The target is a response regulator receiver protein from Methanomicrobiales.

Target sequence: MMRILVTDDSAFQRNIIISILKDYGYEYIEAANGVEAIEAALNHRPNLILLDIYMPDSGGFDFLEEAGRLELGIPVVILTSDIQDTTREKCLELGASGFLNKPVVKDDLLEKISDLVHVG

Starting binder: SLRAKYADADSPAGQRDLRRARREFRPYRGMTEEELQENFGPFDTAELFDELMEAADKLHARDQRRHGGNQ

Predicted complex (target, then binder):
Amino acid sequence: MMRILVTDDSAFQRNIIISILKDYGYEYIEAANGVEAIEAALNHRPNLILLDIYMPDSGGFDFLEEAGRLELGIPVVILTSDIQDTTREKCLELGASGFLNKPVVKDDLLEKISDLVHVG
Amino acid sequence: SLRAKYADADSPAGQRDLRRARREFRPYRGMTEEELQENFGPFDTAELFDELMEAADKLHARDQRRHGGNQ
Repeated sequence: MMRILVTDDSAFQRNIIISILKDYGYEYIEAANGVEAIEAALNHRPNLILLDIYMPDSGGFDFLEEAGRLELGIPVVILTSDIQDTTREKCLELGASGFLNKPVVKDDLLEKISDLVHVG
Repeated sequence: SLRAKYADADSPAGQRDLRRARREFRPYRGMTEEELQENFGPFDTAELFDELMEAADKLHARDQRRHGGNQ
């Protein structure tokens, strides 16, 4: 069973994503900030991490840097409402595996998960 | 219900969440339940959407009254 870590400081965004995950049989773990996300990734070893890069206090970038330092090896998909080219390049340099536009819609999420499950 | 979970909408975090949701989901307002399900998945998502958008609109209207309704 695939386990997905959902990292976003917005409870509404997390609940939308979780509703999709539950309906399609995925397990999930929630985190509201980068510190929680690192802890969850270490303790529960999810197969995929969804990460809001623009969480307050630079939490998304801090997570990417720490995940790389720890060599977690877990694919990270960035959630973003609008991403500038320079920010996109930085995320890829830090190890991001893909991007999804917010609000996260069903078909986009399922397609991204399917792509990364076959790759990872 | 999810509306009860957002009963603390007066908190700074709750208000930020509602304002962001209103902004991000504005293009989907006015869609039928079926259209929302097509984009966000099966049942409960449409009800969740309606509940949060209603709360976000109430917050927005309150903000407008505080500013005199001018933009």

All structures and outcomes here are computed predictions, not laboratory measurements.

The first design changed the binder's E to Q at position 24, and predicted binding was weaker. E24, in helix 2, had only grazed the target's Q13, S81, K102 and P103, and the variant could not be placed reliably. Losing a negative charge near K102 may have mattered. The start remained the reference, the best design so far and the base for further mutations.

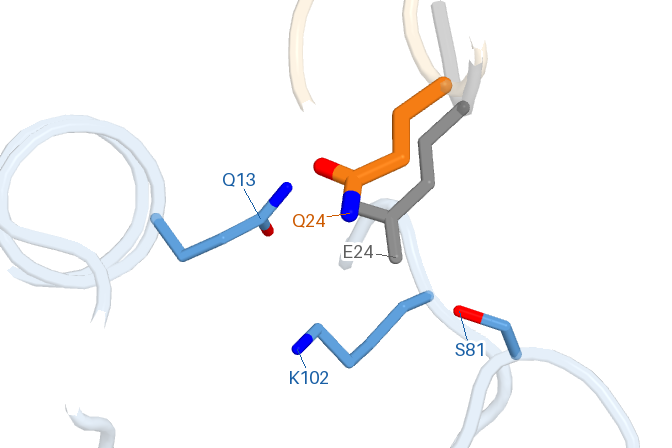
E to Q at position 24 on the earlier pose, with the old side chain gray, the new one orange and target Q13, S81 and K102 blue. The close-ups each come from a single predicted structure, whose polar contacts are dashed; the text follows the consensus of the predictions, so the two can differ.

Y to L at position 6 left predicted binding about the same. Y6, in helix 1, had rested against target F12 and hydrogen-bonded to its backbone. Leucine made no lasting contact, while binder Y28 gained one with target V105, perhaps offsetting the loss. The mutation was not kept.

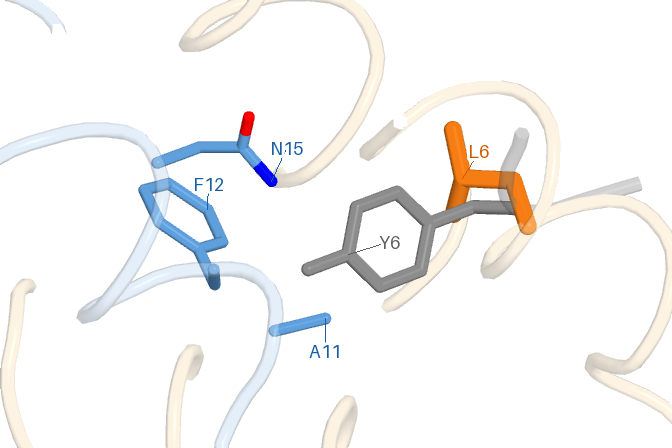
Y to L at position 6, beside target A11, F12 and N15.

With E to P at position 24, predicted binding was weaker. Glutamate's light contacts with target Q13, S81, K102 and P103 gave way to an uncertain pose. Proline removes the charge and lacks the backbone NH that a helix uses for hydrogen bonding, so either effect could have contributed. E24 stayed.

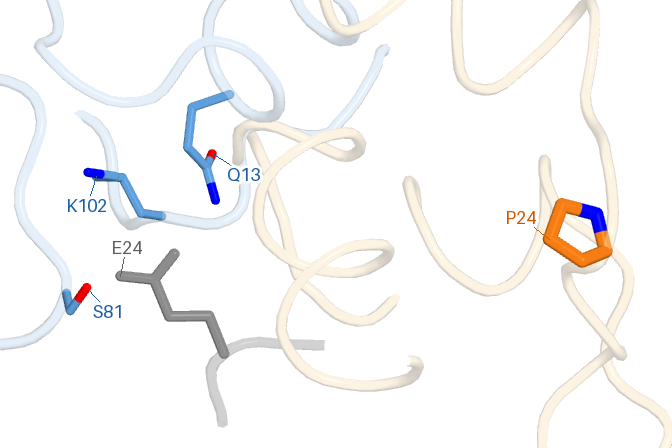
E to P at position 24, overlaid on the earlier pose near target Q13, S81 and K102.

Pairing F to I at position 25 with N to K at position 39 gave weaker predicted binding. Binder F25 had lain against target F12 and P103, while N39 in helix 3 shared a backbone hydrogen bond with target K106. No dependable pose emerged. A backbone bond needs no particular side chain, making the lost ring the likelier cause, but the mutations were not separated. Both were dropped.

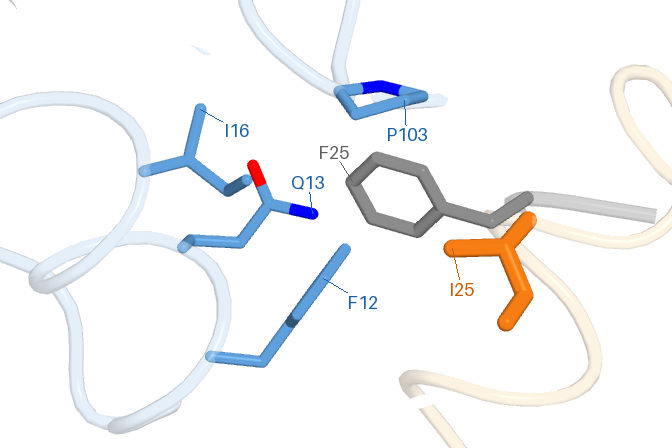
F to I at position 25, with target F12, Q13, I16 and P103.

L to Q at position 2 made no appreciable difference to predicted binding. The leucine had only brushed target N15, and glutamine found no regular partner, as might be expected at a peripheral position. Binder Y28 picked up target V105, and Y6 lost its hydrogen bond to the backbone of target F12. The reference was unchanged.

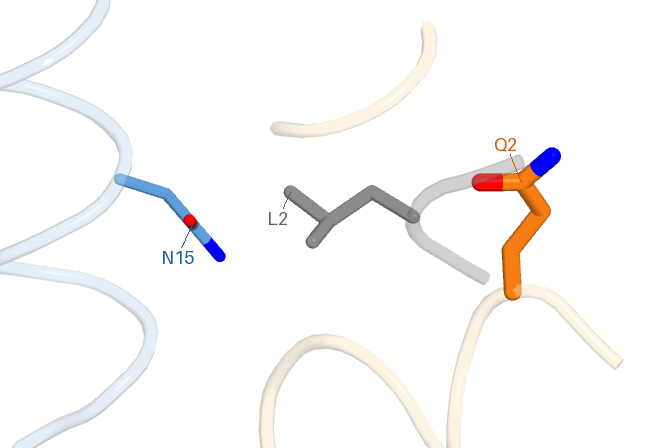
L to Q at position 2, near target N15.

R to L at position 3 made predicted binding stronger. Neither side chain touched the target consistently, so direct contacts did not explain the result. Elsewhere, binder Y6, E24 and Y28 gained packing against target N15, S81 and V105 respectively, while Y6 lost its bond to the target F12 backbone. Leucine may have altered how helix 1 settled. This design became the reference.

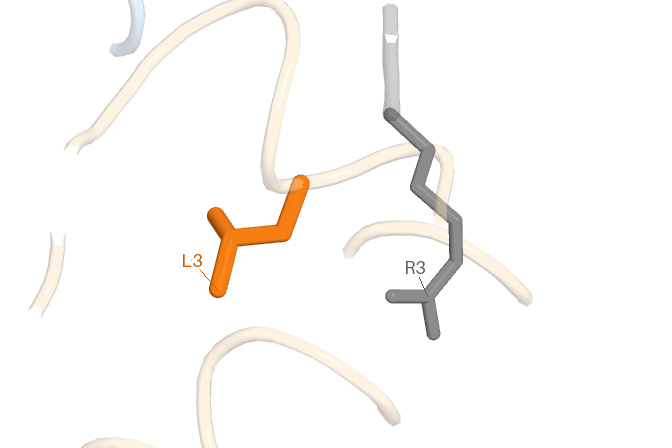
R to L at position 3, with no target residue near enough to draw.

Predicted binding was much weaker after A to R at position 21. The small alanine in helix 2 had just reached target F12, and the arginine variant had no trustworthy pose. A long, charged side chain was probably hard to accommodate beside that nonpolar ring. Alanine was retained.

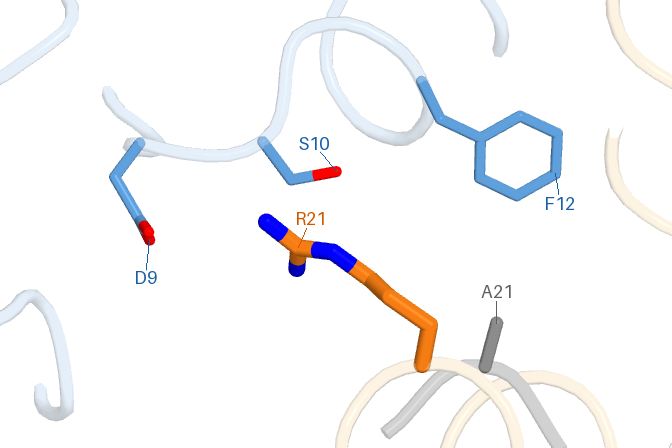
A to R at position 21, with target D9, S10 and F12.

The next design combined Y to I at position 6 with F to N at position 25, and predicted binding was much weaker. In the reference, Y6 contacted target A11, F12 and N15, and F25 covered target F12, I16 and P103. The new complex was too uncertain to interpret. Since leucine had been tolerated at position 6, a polar asparagine facing that hydrophobic patch was the more plausible culprit. Neither mutation was kept.

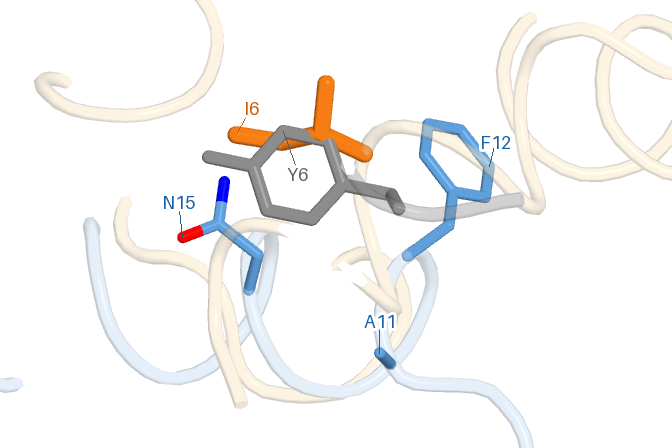
Y to I at position 6, overlaid on the earlier pose beside target A11, F12 and N15.

Changing F to Q at position 40 led to far weaker predicted binding. From helix 3, F40 had nestled against target I16, P103, V104 and V105, all nonpolar. Glutamine offers a polar amide in place of the broad ring and presumably matched this surface poorly, though there was no reliable pose to check. F40 stayed.

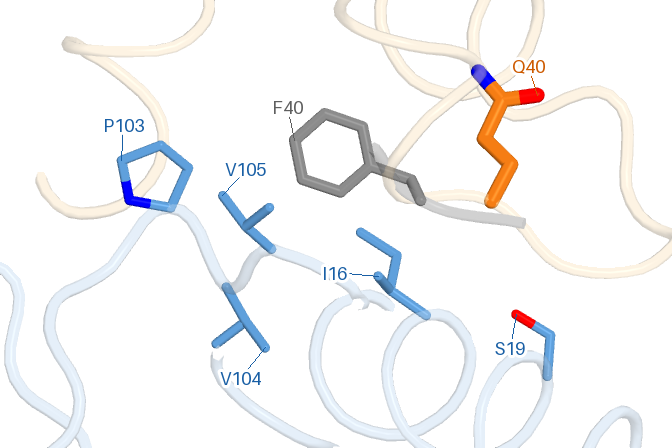
F to Q at position 40, among target I16, S19, P103, V104 and V105.

Together, Y to F at position 28 and E to S at position 38 left predicted binding essentially unchanged. Either ring at loop position 28 lay against target P103 and V105, suggesting that the hydroxyl was dispensable. Serine, like glutamate, only skimmed target K106, and binder N39 added a contact with target V105. The pair was not carried forward.

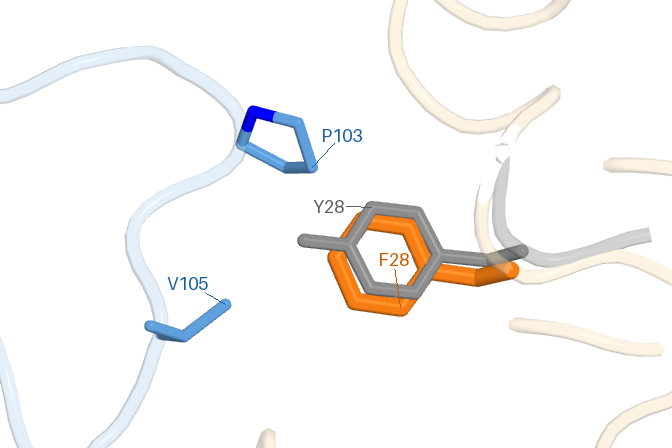
Y to F at position 28, with target P103 and V105.

For R to V at position 16, predicted binding came out much weaker. R16 in helix 2 had formed a salt bridge with target D9, which a short, uncharged valine cannot replace. The variant's placement was uncertain, but losing that charge pair was a likely cause, possibly compounded by valine's low preference for helices. The reference kept its arginine.

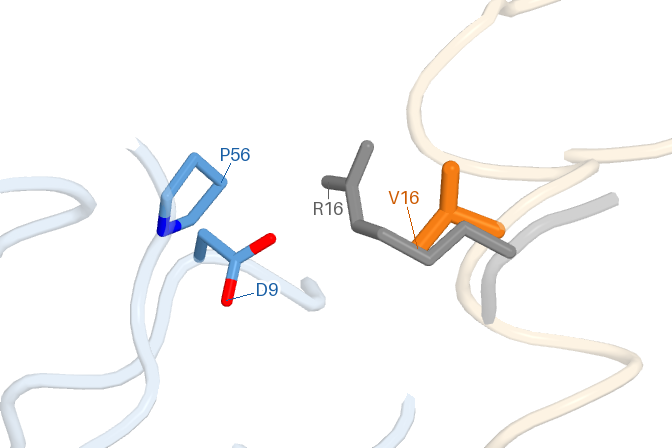
R to V at position 16, overlaid on the earlier pose near target D9 and P56.

Predicted binding held about level with Y to F at position 6. Phenylalanine preserved the packing against target A11 and F12 but gave up tyrosine's contact and hydrogen bond with target N15. That bond apparently contributed little, consistent with the earlier tolerance of leucine. Y6 remained in the reference.

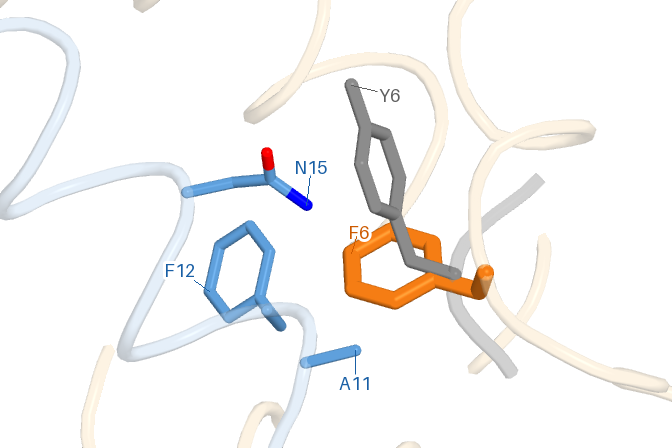
Y to F at position 6, beside target A11, F12 and N15.

A design carrying A to L at position 21 and E to Q at position 24 had stronger predicted binding. Where alanine had scarcely reached target F12, leucine packed against both F12 and Q13. Glutamine kept glutamate's hydrogen bond to target Q13 and its contact with S81, but not the one with K102.

The glutamine alone had weakened predicted binding in the starting design, so leucine filling space beside F12 is a tempting explanation. It would also suggest that arginine's problem at position 21 was charge or length. Leucine was never tried alone, however, so the gain belonged to the pair. Both joined L3 in the new reference.

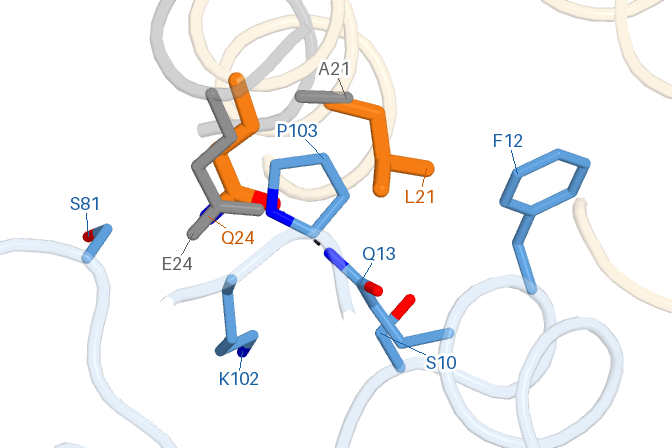
A to L at position 21 and E to Q at position 24, with target S10, F12, Q13, S81, K102 and P103.

F to L at position 25 made predicted binding much weaker. Phenylalanine had spanned target F12 and P103, whereas leucine reached only P103. Binder Y6, F40 and L48 also lost contact with target A11, I16 and F12 respectively, although binder A7 and D17 gained packing on F12. The site seemed to need the ring's size and shape as well as its hydrophobicity, and F25 was retained.

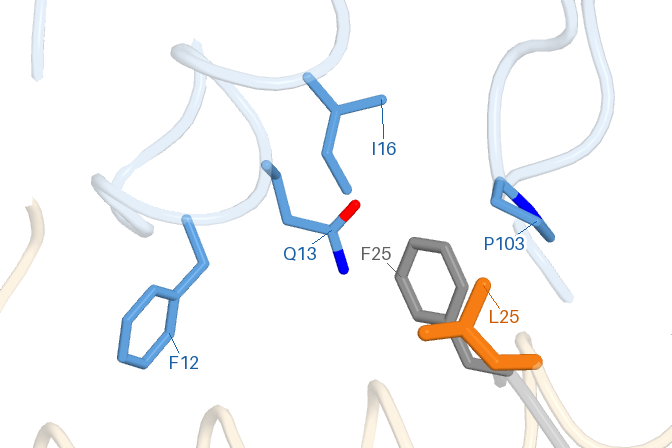
F to L at position 25, with target F12, Q13, I16 and P103.

When R to P at position 20 came with L to E at position 52, predicted binding was far weaker. R20 had made a salt bridge with target D9, and L52 in helix 4 had leaned on target F12. The variant had no convincing pose. Proline could have disrupted both the charge pair and helix 2, while glutamate put a charge at a nonpolar contact. Either might have been enough, and both were discarded.

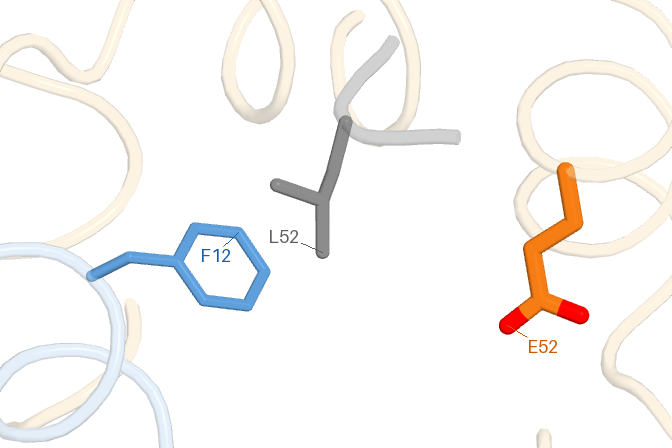
L to E at position 52, overlaid on the earlier pose next to target F12.

With D to M at position 44, predicted binding was much stronger. The aspartate in this loop had made no persistent contact, but methionine reached target F12 and I16. Its flexible, nonpolar side chain probably suited that patch far better than a short carboxylate. Nearby, binder F43 gained target F12, F25 traded target F12 for I16, F40 let go of I16, and Q24 gained target P103. This design became the reference.

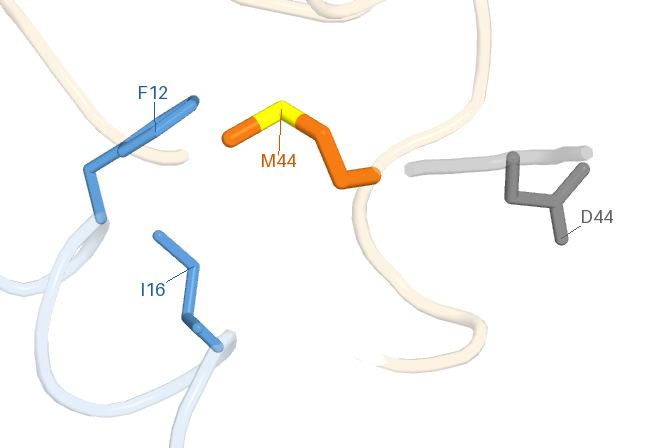
D to M at position 44 beside target F12 and I16, with the old binder overlaid on the new pose.

K to E at position 5 plus F to L at position 43 produced no real change in predicted binding. Position 5 had no stable target contact with either charge. Leucine at loop position 43 kept target N15 and I16 but lost F12 and the backbone hydrogen bond to S19. Binder Y6 gained a backbone bond with target F12, and F25 moved from target I16 back to F12, possibly compensating. Neither mutation was adopted.

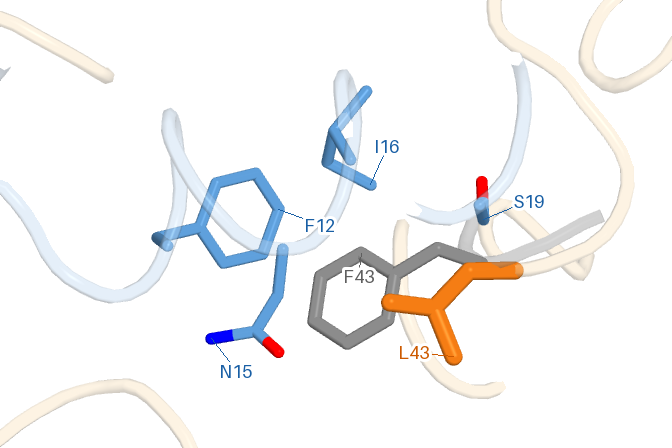
F to L at position 43, with target F12, N15, I16 and S19.

Combining D to S at position 17 with G to Y at position 41 gave much weaker predicted binding. Serine kept aspartate's hydrogen bond to target S10 but lost the packing. Glycine had lightly touched target S19 and I20, and tyrosine merely skirted I20, D23 and K106. Binder F43 lost its backbone bond to target S19, and M44 lost target I16. Replacing a flexible glycine may have distorted the loop, though the serine could also have been responsible. The reference stood.

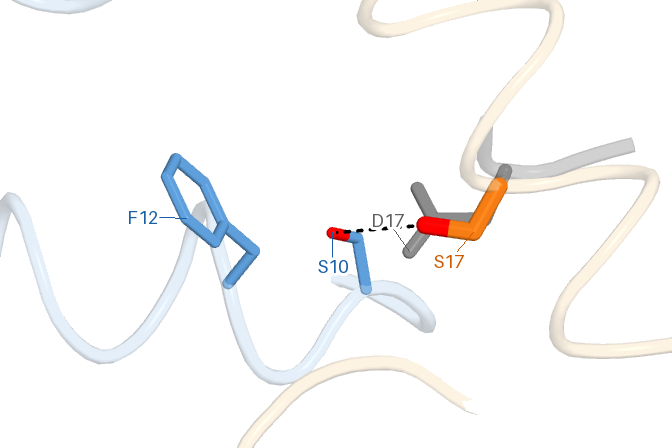
D to S at position 17, near target S10 and F12.

Predicted binding was far weaker with R to K at position 20 and Q to P at position 24. Lysine kept arginine's salt bridges to target D9 and D52, added one to D8, and likewise sat near the positive K102. Proline kept target P103 but lost glutamine's hydrogen bond to Q13 and contact with K102, and binder P42 came off target D23. Proline in helix 2 was the likelier cause, given its earlier result, but lysine was not tested alone. Neither was kept.

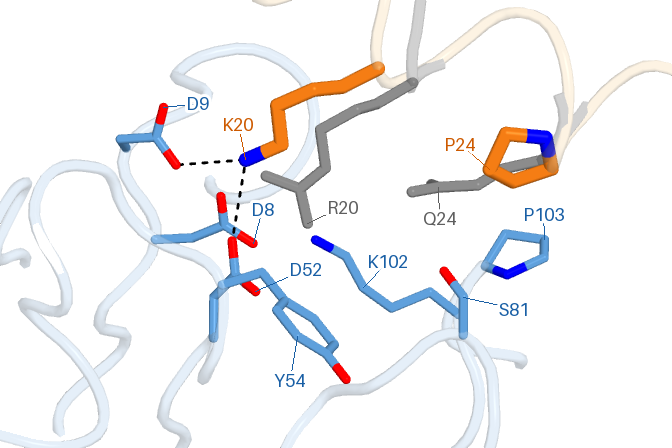
R to K at position 20 and Q to P at position 24, with target D8, D9, D52, Y54, S81, K102 and P103.

The best design overall carried R to L at position 3, A to L at position 21, E to Q at position 24 and D to M at position 44. Its predicted binding was much stronger than the start's, with a confidently modelled interface.

Final binder: SLLAKYADADSPAGQRDLRRLRRQFRPYRGMTEEELQENFGPFMTAELFDELMEAADKLHARDQRRHGGNQ

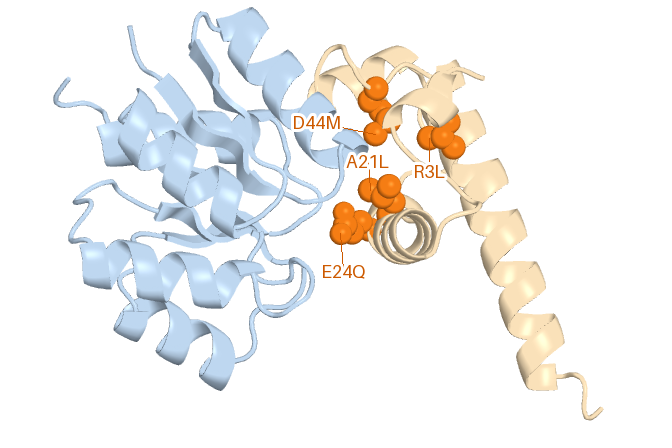
The whole final complex, with the target pale blue, the binder pale orange and side chains that differ from the start as orange spheres.

The predictions favor a binder that covers the target's hydrophobic surface at F12, I16 and P103 through V105. That means phenylalanine at binder positions 25 and 40 and a nonpolar side chain such as methionine at 44. Leucine at 21 is favored together with glutamine at 24, which hydrogen-bonds to target Q13. In the final model, binder L3, Y6, F43, L48 and L52 also surrounded target F12.

Beside that surface, the target's acidic D9 and D52 favor positive partners, supplied by binder R16 and R20, while binder D17 hydrogen-bonds to target S10. Of these binder residues, only R16 was tested alone. Positions 2, 5, 6, 28, 38 and 43 tolerated substitutions without a predicted gain.

The predictions argue against shrinking the ring at binder position 25, making 40 polar, placing arginine at 21, removing it from 16, or putting proline in helix 2. With less certainty, because they appeared only in pairs, they also disfavor serine at 17, a bulky residue at 41 and a negative charge at 52.